# Single changes to a minibinder against a Flavobacterium STAS/SEC14 protein

The starting design was a helical minibinder of 83 residues, modelled against a STAS/SEC14 domain-containing protein from Flavobacterium, possibly a single domain of it.

Target sequence: MNLDGQMKLGKSTQNIQLIKGDFTPSEALEVVMALLDQKINFHQKQRLQKWELDHKTDSKEIDDRIKALEEDKQVVKNFLNTAQDLQSNITINGLLEIALVASHS

Starting design: SKEKREQFEKALEELKKKYGGPTSKQFRAEAIDAYFKLFPGNLSELAKAWDELYKRYKSGELTEEEAAEAALEILAEFFDRQQ

Here is the predicted structure of the unmutated complex.
Amino acid sequence: MNLDGQMKLGKSTQNIQLIKGDFTPSEALEVVMALLDQKINFHQKQRLQKWELDHKTDSKEIDDRIKALEEDKQVVKNFLNTAQDLQSNITINGLLEIALVASHS
Amino acid sequence: SKEKREQFEKALEELKKKYGGPTSKQFRAEAIDAYFKLFPGNLSELAKAWDELYKRYKSGELTEEEAAEAALEILAEFFDRQQ
Repeated sequence: MNLDGQMKLGKSTQNIQLIKGDFTPSEALEVVMALLDQKINFHQKQRLQKWELDHKTDSKEIDDRIKALEEDKQVVKNFLNTAQDLQSNITINGLLEIALVASHS
Repeated sequence: SKEKREQFEKALEELKKKYGGPTSKQFRAEAIDAYFKLFPGNLSELAKAWDELYKRYKSGELTEEEAAEAALEILAEFFDRQQ
């Protein structure tokens, strides 16, 4: 496989290491909560904007996504509290895959 | 901060020129975006205030115009809380 051929074929997807490494439970809590909070904030902004654009918009799908993220925060808090009690460090690996989406099904 | 507050006020003036003011749904949607970009904290309290507004609108207590004005009053209240 030559480098030019691979580069020409491989540009529909980008992979970004969003988070990778070893953390104390306190460090992991700080970083993971910040990430989840930013996701929640994005969805809240989206919900408020959509409602202002059309007051008849049903927000159930977005509400469900926010609720799931709030539950994820609790799951992570509980896990990291256990890790703290066990005096254990945390490994985290989060890959962000960004891909182009076809405009037609 | 005072700088972020001034940036938000300037953004609203530009949006008013572009869309004609708060009766425009585009004005309100972009005002929310501008606020979020400058003051990302306390969003859960902001969202709760909007949920109460939604209930009042859905129940028929508020007209479209009243709901639009109340939405901007919520933003103004939370903006005034920023230091």

The binder's second and third helices lay against a mostly helical stretch of the target from N41 to H55, which its fourth helix reached at H55. Nonpolar side chains gathered around target L48 and W51, flanked by salt bridges to target K45, R47 and E52.

All structures, and all gains, losses and neutral effects, were computed rather than measured. Each candidate made one change to the best binder so far, called the parent sequence.

## L43I

Binder L43, in the third helix, packed against target N41 and Q44. Replacing it with isoleucine was predicted to enhance binding, and the change was carried forward. I43 kept those partners, while binder Y54 gained a hydrogen bond to the backbone of target T57. The branched side chain may have fitted better, although its contacts did not show why.

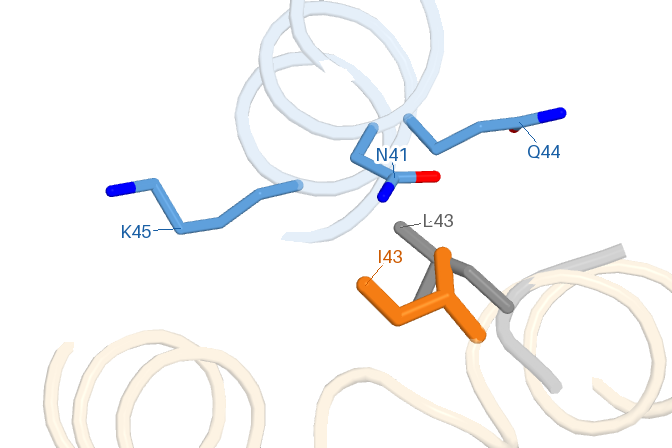
L43I beside target N41, Q44 and K45, with the old side chain gray, the new one orange and target residues blue. These views use one predicted model apiece and draw its polar contacts as dashes; the description keeps to bonds found in a majority of the models.

## D51Y

Binder D51, in the third helix, formed a salt bridge with target R47. With tyrosine there, predicted affinity fell far below that of the parent sequence. Y51 packed on target L48 and W51 instead, and the binder lost some contacts with target E52. The added packing probably could not repay the loss of the charge pair.

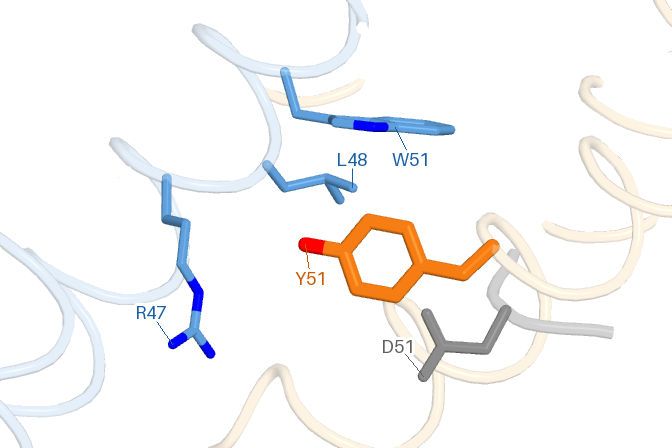
D51Y with target R47, L48 and W51, the old binder superimposed on the new pose.

## D33P

Binder D33, in the second helix, lay against target K45 and formed a salt bridge with it. D33P amounted to a large predicted loss for binding, and the candidate could not be placed reliably on the target. Proline lacks both the charge and a backbone amide hydrogen, so it may have distorted the helix as well as removing the bridge.

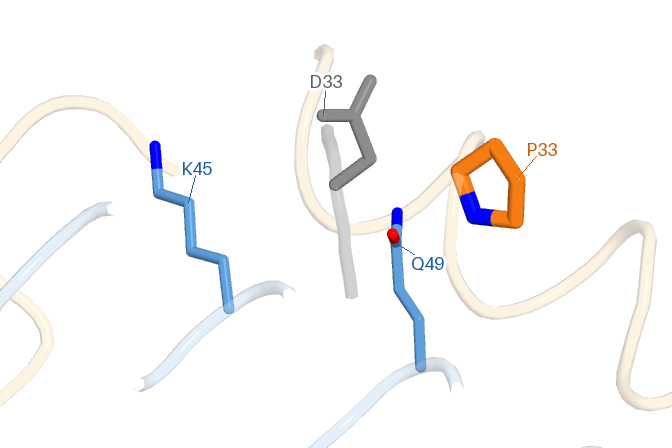
D33P with target K45 and Q49.

## Y54K

Binder Y54, in the third helix, packed on target W51 and hydrogen-bonded to the backbone of target T57. Modelled binding was enhanced by lysine, and this candidate became the parent sequence. K54 still touched W51 but lost the hydrogen bond and sat near the like charge of target R47, so local contacts did not explain the gain. A shift in seating may have contributed: binder F36 now reached target N41 and F42, and the backbone of binder P40 hydrogen-bonded to N41.

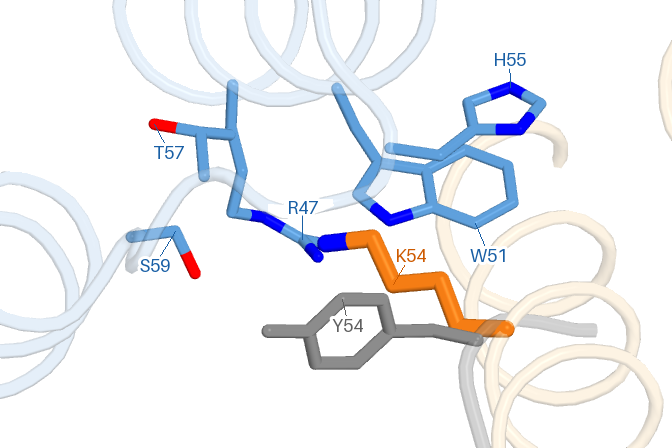
Y54K with target R47, W51, H55, T57 and S59.

## A47W

Binder A47, in the third helix, sat against target Q44 and L48. Tryptophan diminished predicted affinity relative to the parent sequence. The new ring also reached target K45, but binder A29 and F36 lost packing elsewhere, suggesting that its bulk disturbed the fit of the second helix.

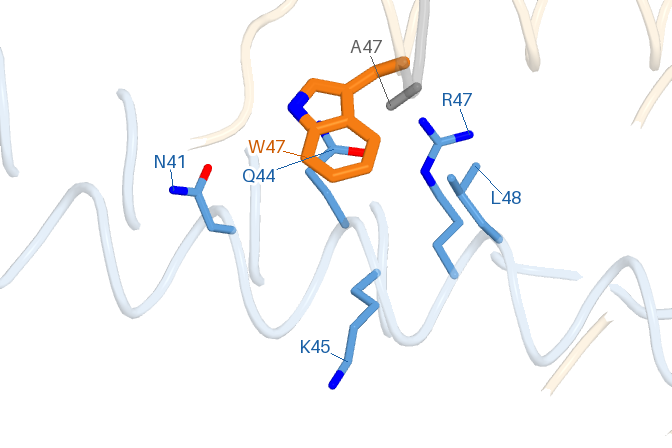
A47W with target N41, Q44, K45, R47 and L48.

## K54L

Binder K54 rested on target W51, close to target R47. Its replacement by leucine registered as a large loss for computed binding. L54 kept the W51 contact and removed the like-charge pairing, yet the second helix lost contacts with target F42, Q49 and E52. Any repulsion from R47 seemed to matter less than the seating that lysine allowed.

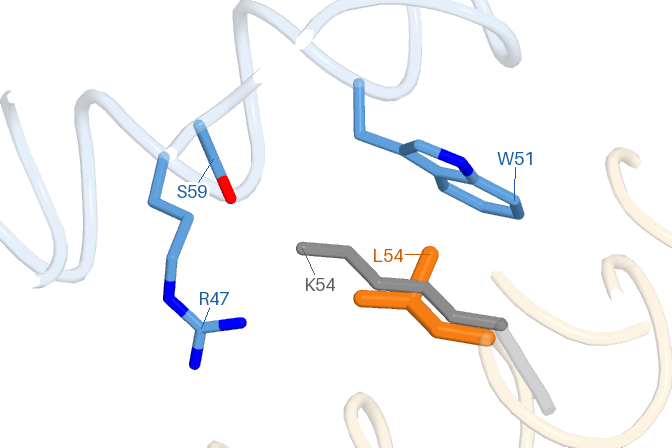
K54L with target R47, W51 and S59.

## A29L

Binder A29, in the second helix, packed on target Q49 and L53, its backbone hydrogen-bonded to Q49. Predicted binding was diminished by leucine. L29 kept these contacts and its neighbours gained hydrogen bonds, but binder I32 left target E52 and binder F36 moved from target N41 and F42 to L48. The larger side chain probably shifted the helix.

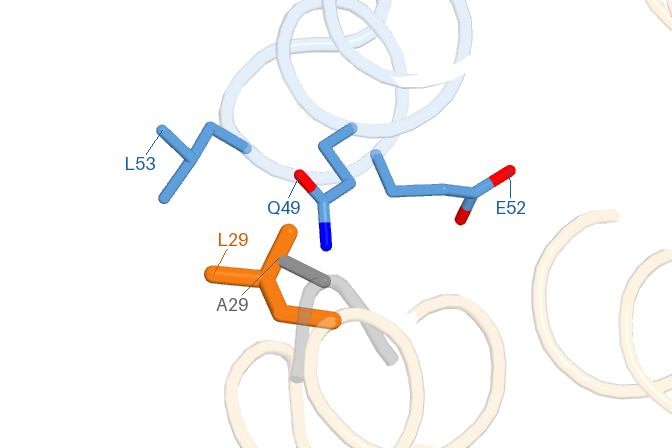
A29L with target Q49, E52 and L53.

## E64D

Binder E64, in the fourth helix, hydrogen-bonded to target H55. With aspartate, predicted affinity stayed about level, and the parent sequence was kept. The shorter acid only grazed H55, which suggested that this peripheral bond contributed little.

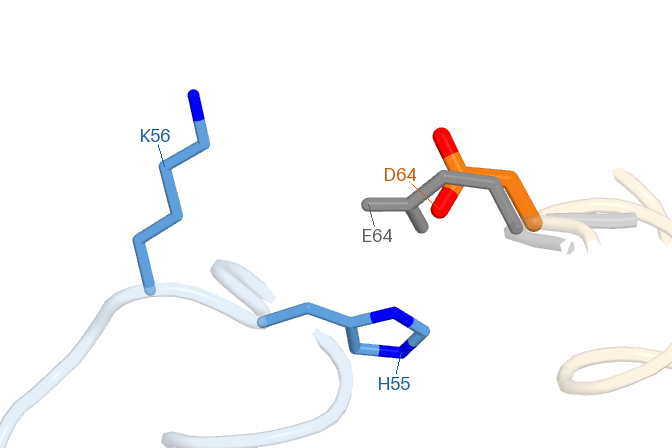
E64D with target H55 and K56.

## R28I

Binder R28, in the second helix, engaged target E52 through packing, a salt bridge and a hydrogen bond to its backbone. R28I came out as a loss for modelled binding. I28 still packed on E52 but could make neither polar interaction, the likely cause of the decline.

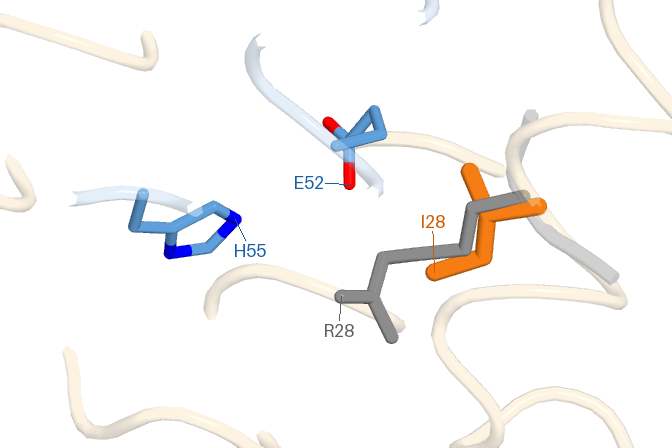
R28I with target E52 and H55.

## I43E

Binder I43 packed on target N41, Q44 and K45. Predicted binding was essentially unaffected by glutamate, and the change was not adopted. E43 touched only N41, while binder F36 moved onto target Q44 and L48. That repacking, or a favorable charge near target K45, may have offset the lost contacts, although no salt bridge formed.

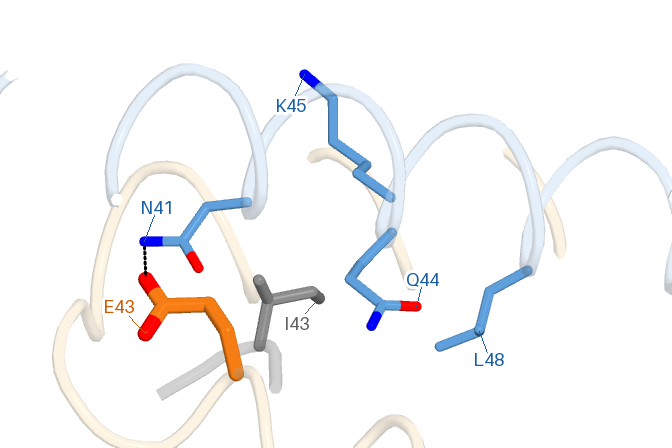
I43E with target N41, Q44, K45 and L48.

## D33E

Binder D33 was paired with target K45 in a salt bridge. Lengthening it to glutamate retained about the same computed affinity, and the parent sequence stood. E33 kept the bridge and added a hydrogen bond to target Q49, while some packing was lost elsewhere. Either acid appeared able to serve K45.

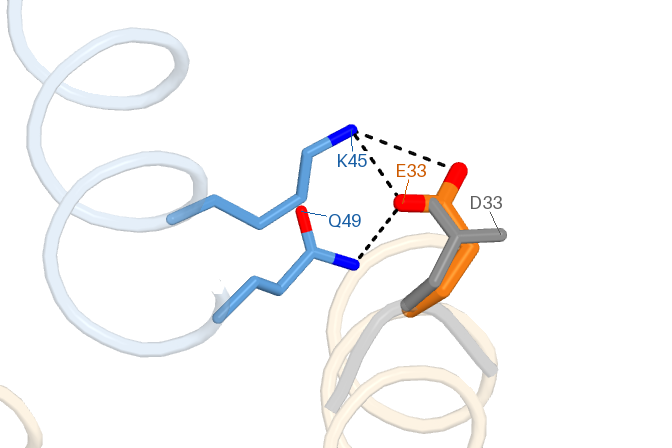
D33E with target K45 and Q49.

## K54F

Binder K54, lying on target W51 near target R47, was changed to phenylalanine. The result was a predicted loss for binding. F54 packed on both residues, but binder F36 and P40 lost the contacts around target N41 and F42 that had appeared with lysine. A flexible, charged side chain seemed to suit this site better than tyrosine, leucine or phenylalanine, for reasons the local contacts left unclear.

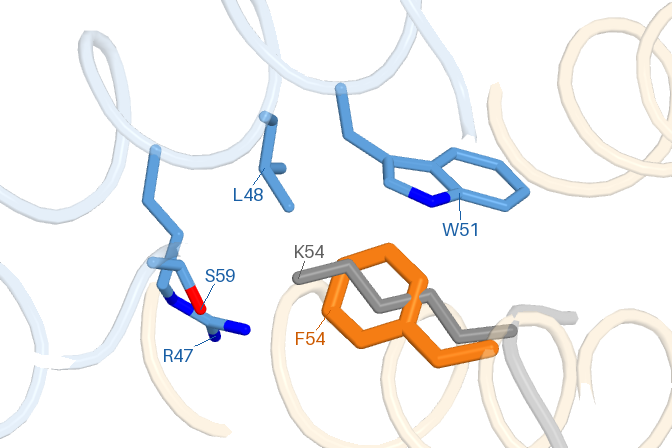
K54F with target R47, L48, W51 and S59.

## F36Y

Binder F36, in the second helix, packed on target N41, F42 and K45. Tyrosine was predicted to enhance binding, and the change joined the parent sequence. Y36 preserved that packing and added a hydrogen bond to target Q38. The hydroxyl probably accounted for the gain, reaching a polar partner without displacing the ring.

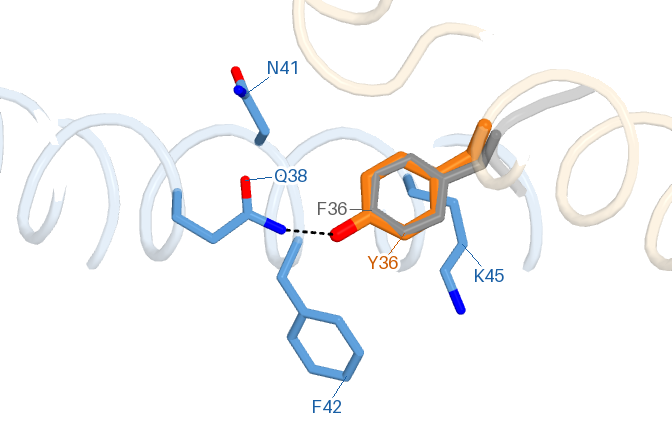
F36Y with target Q38, N41, F42 and K45.

## W50Y

Binder W50, in the third helix, packed on target L48, W51 and E52 and hydrogen-bonded to E52. With tyrosine, modelled affinity stayed close to that of the parent sequence, which was kept. Y50 retained the packing without the hydrogen bond, and binder I43 now reached target L48. A smaller ring appeared sufficient.

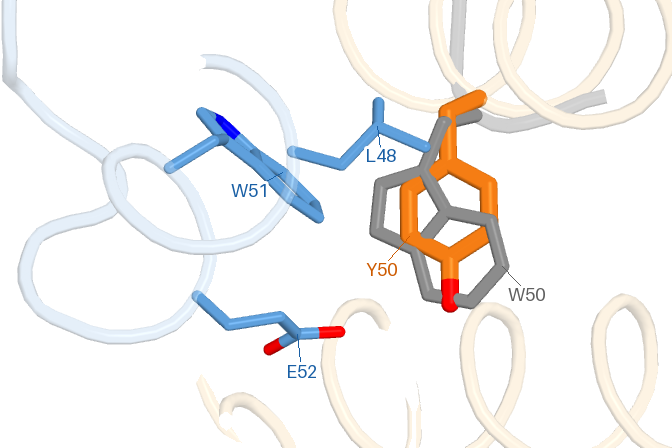
W50Y with target L48, W51 and E52.

## W50F

Binder W50, with the same packing and hydrogen bond, was next changed to phenylalanine. This was neutral for predicted binding and was not carried forward. F50 covered the same target residues with no polar group, suggesting that aromatic packing mattered more than the bond to target E52.

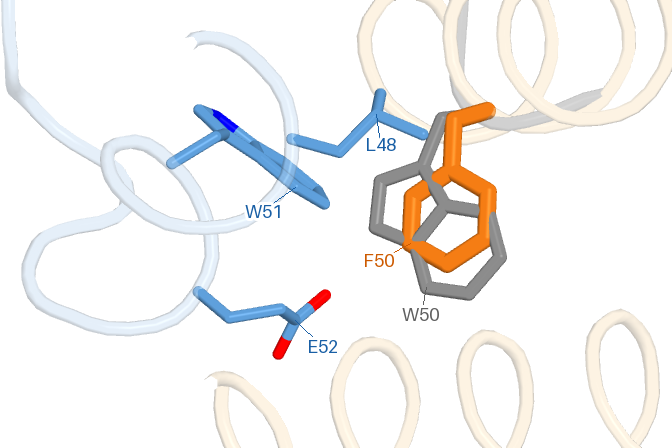
W50F with target L48, W51 and E52.

## Q26E

Binder Q26, in the second helix, made only marginal contact with target L53. Computed binding was largely unaffected by glutamate, so the parent sequence remained. E26 was equally peripheral, and its charge apparently found no partner.

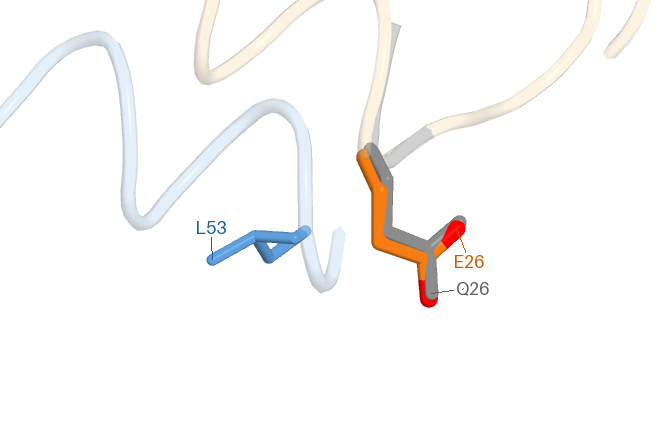
Q26E with target L53.

## A47L

Binder A47 rested against target L48. With leucine, predicted affinity dropped far below that of the parent sequence. L47 also reached target Q44, but binder I43 lost that contact and binder P40 lost its hydrogen bond to target N41. As with tryptophan, crowding was the likely cause, although size alone did not explain why leucine carried so heavy a penalty.

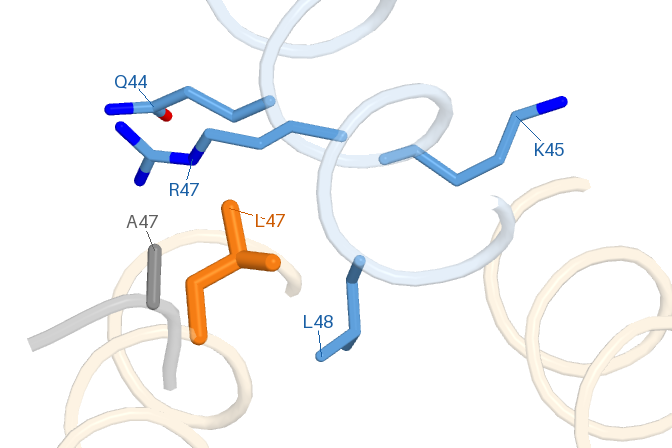
A47L with target Q44, K45, R47 and L48.

## I43R

Binder I43, against target N41, Q44 and K45, was changed to arginine. This counted as a loss for modelled binding. R43 touched only N41, and binder Y36 lost its hydrogen bond to target Q38 and its packing on N41 and F42. Since glutamate had been tolerated, arginine's length or its positive charge near target K45 was a likelier cause than polarity itself.

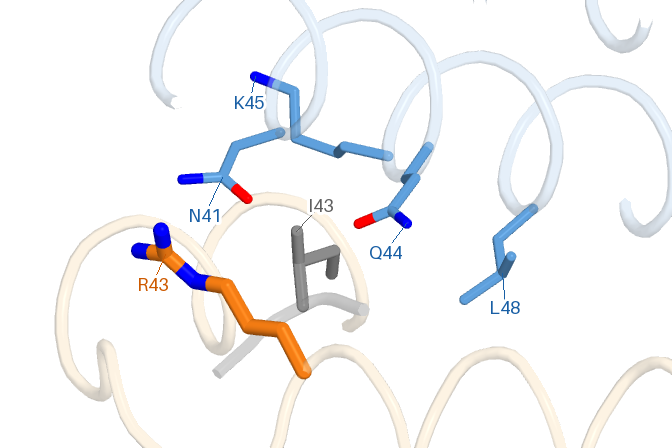
I43R with target N41, Q44, K45 and L48.

## S44V

Binder S44, in the third helix, only brushed target I40, N41 and Q44. Predicted binding was little affected by valine, and the change was not kept. V44 made the same glancing contacts, probably too remote for its nonpolar surface to count.

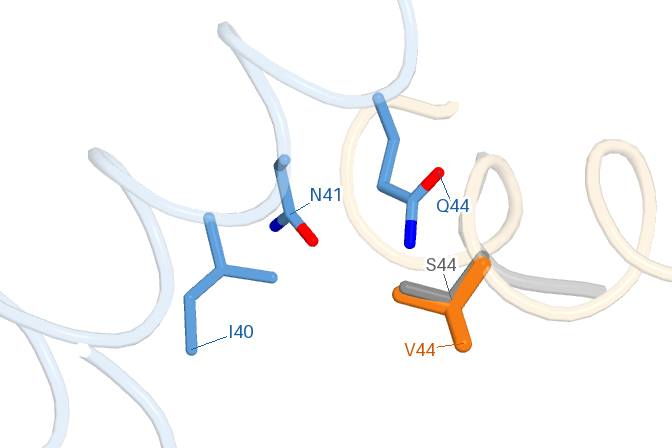
S44V with target I40, N41 and Q44.

## Final design

The best design carried F36Y/L43I/Y54K. It was predicted to bind far better than the start, and its interface was modelled with confidence.

Final sequence: SKEKREQFEKALEELKKKYGGPTSKQFRAEAIDAYYKLFPGNISELAKAWDELKKRYKSGELTEEEAAEAALEILAEFFDRQQ

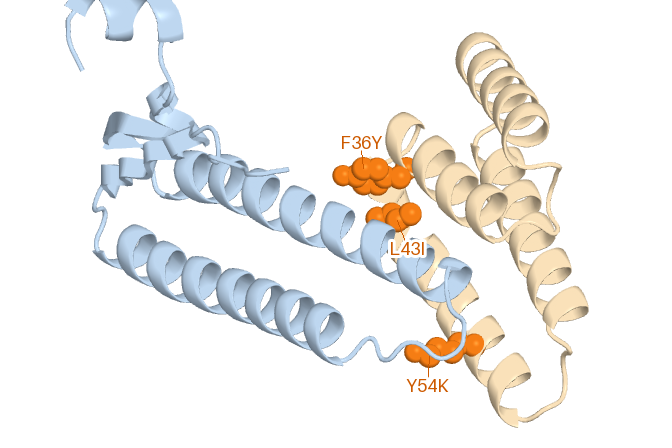
The final complex, with the target pale blue, the binder pale orange and the side chains that differ from the start as orange spheres.

## What the predictions favored

The predictions favored a nonpolar centre over target L48 and W51. At binder position 50, tryptophan, tyrosine and phenylalanine served about equally. Binder I32, L46, L53 and Y57 also packed on this patch but were not varied.

Around that centre, the models favored complementary charges: binder R28 for target E52, binder D51 for target R47, and either acid at position 33 for target K45. Tyrosine at binder position 36 combined ring packing with a hydrogen bond to target Q38. Position 43 did best with isoleucine or glutamate, and position 54 with lysine, despite the nearby target R47. The changes tried at peripheral binder positions 26, 44 and 64 made little difference.

The predictions argued against enlarging binder A29 or A47, placing proline at 33 or arginine at 43, putting leucine or an aromatic ring at 54, and trading the salt bridges for nonpolar packing.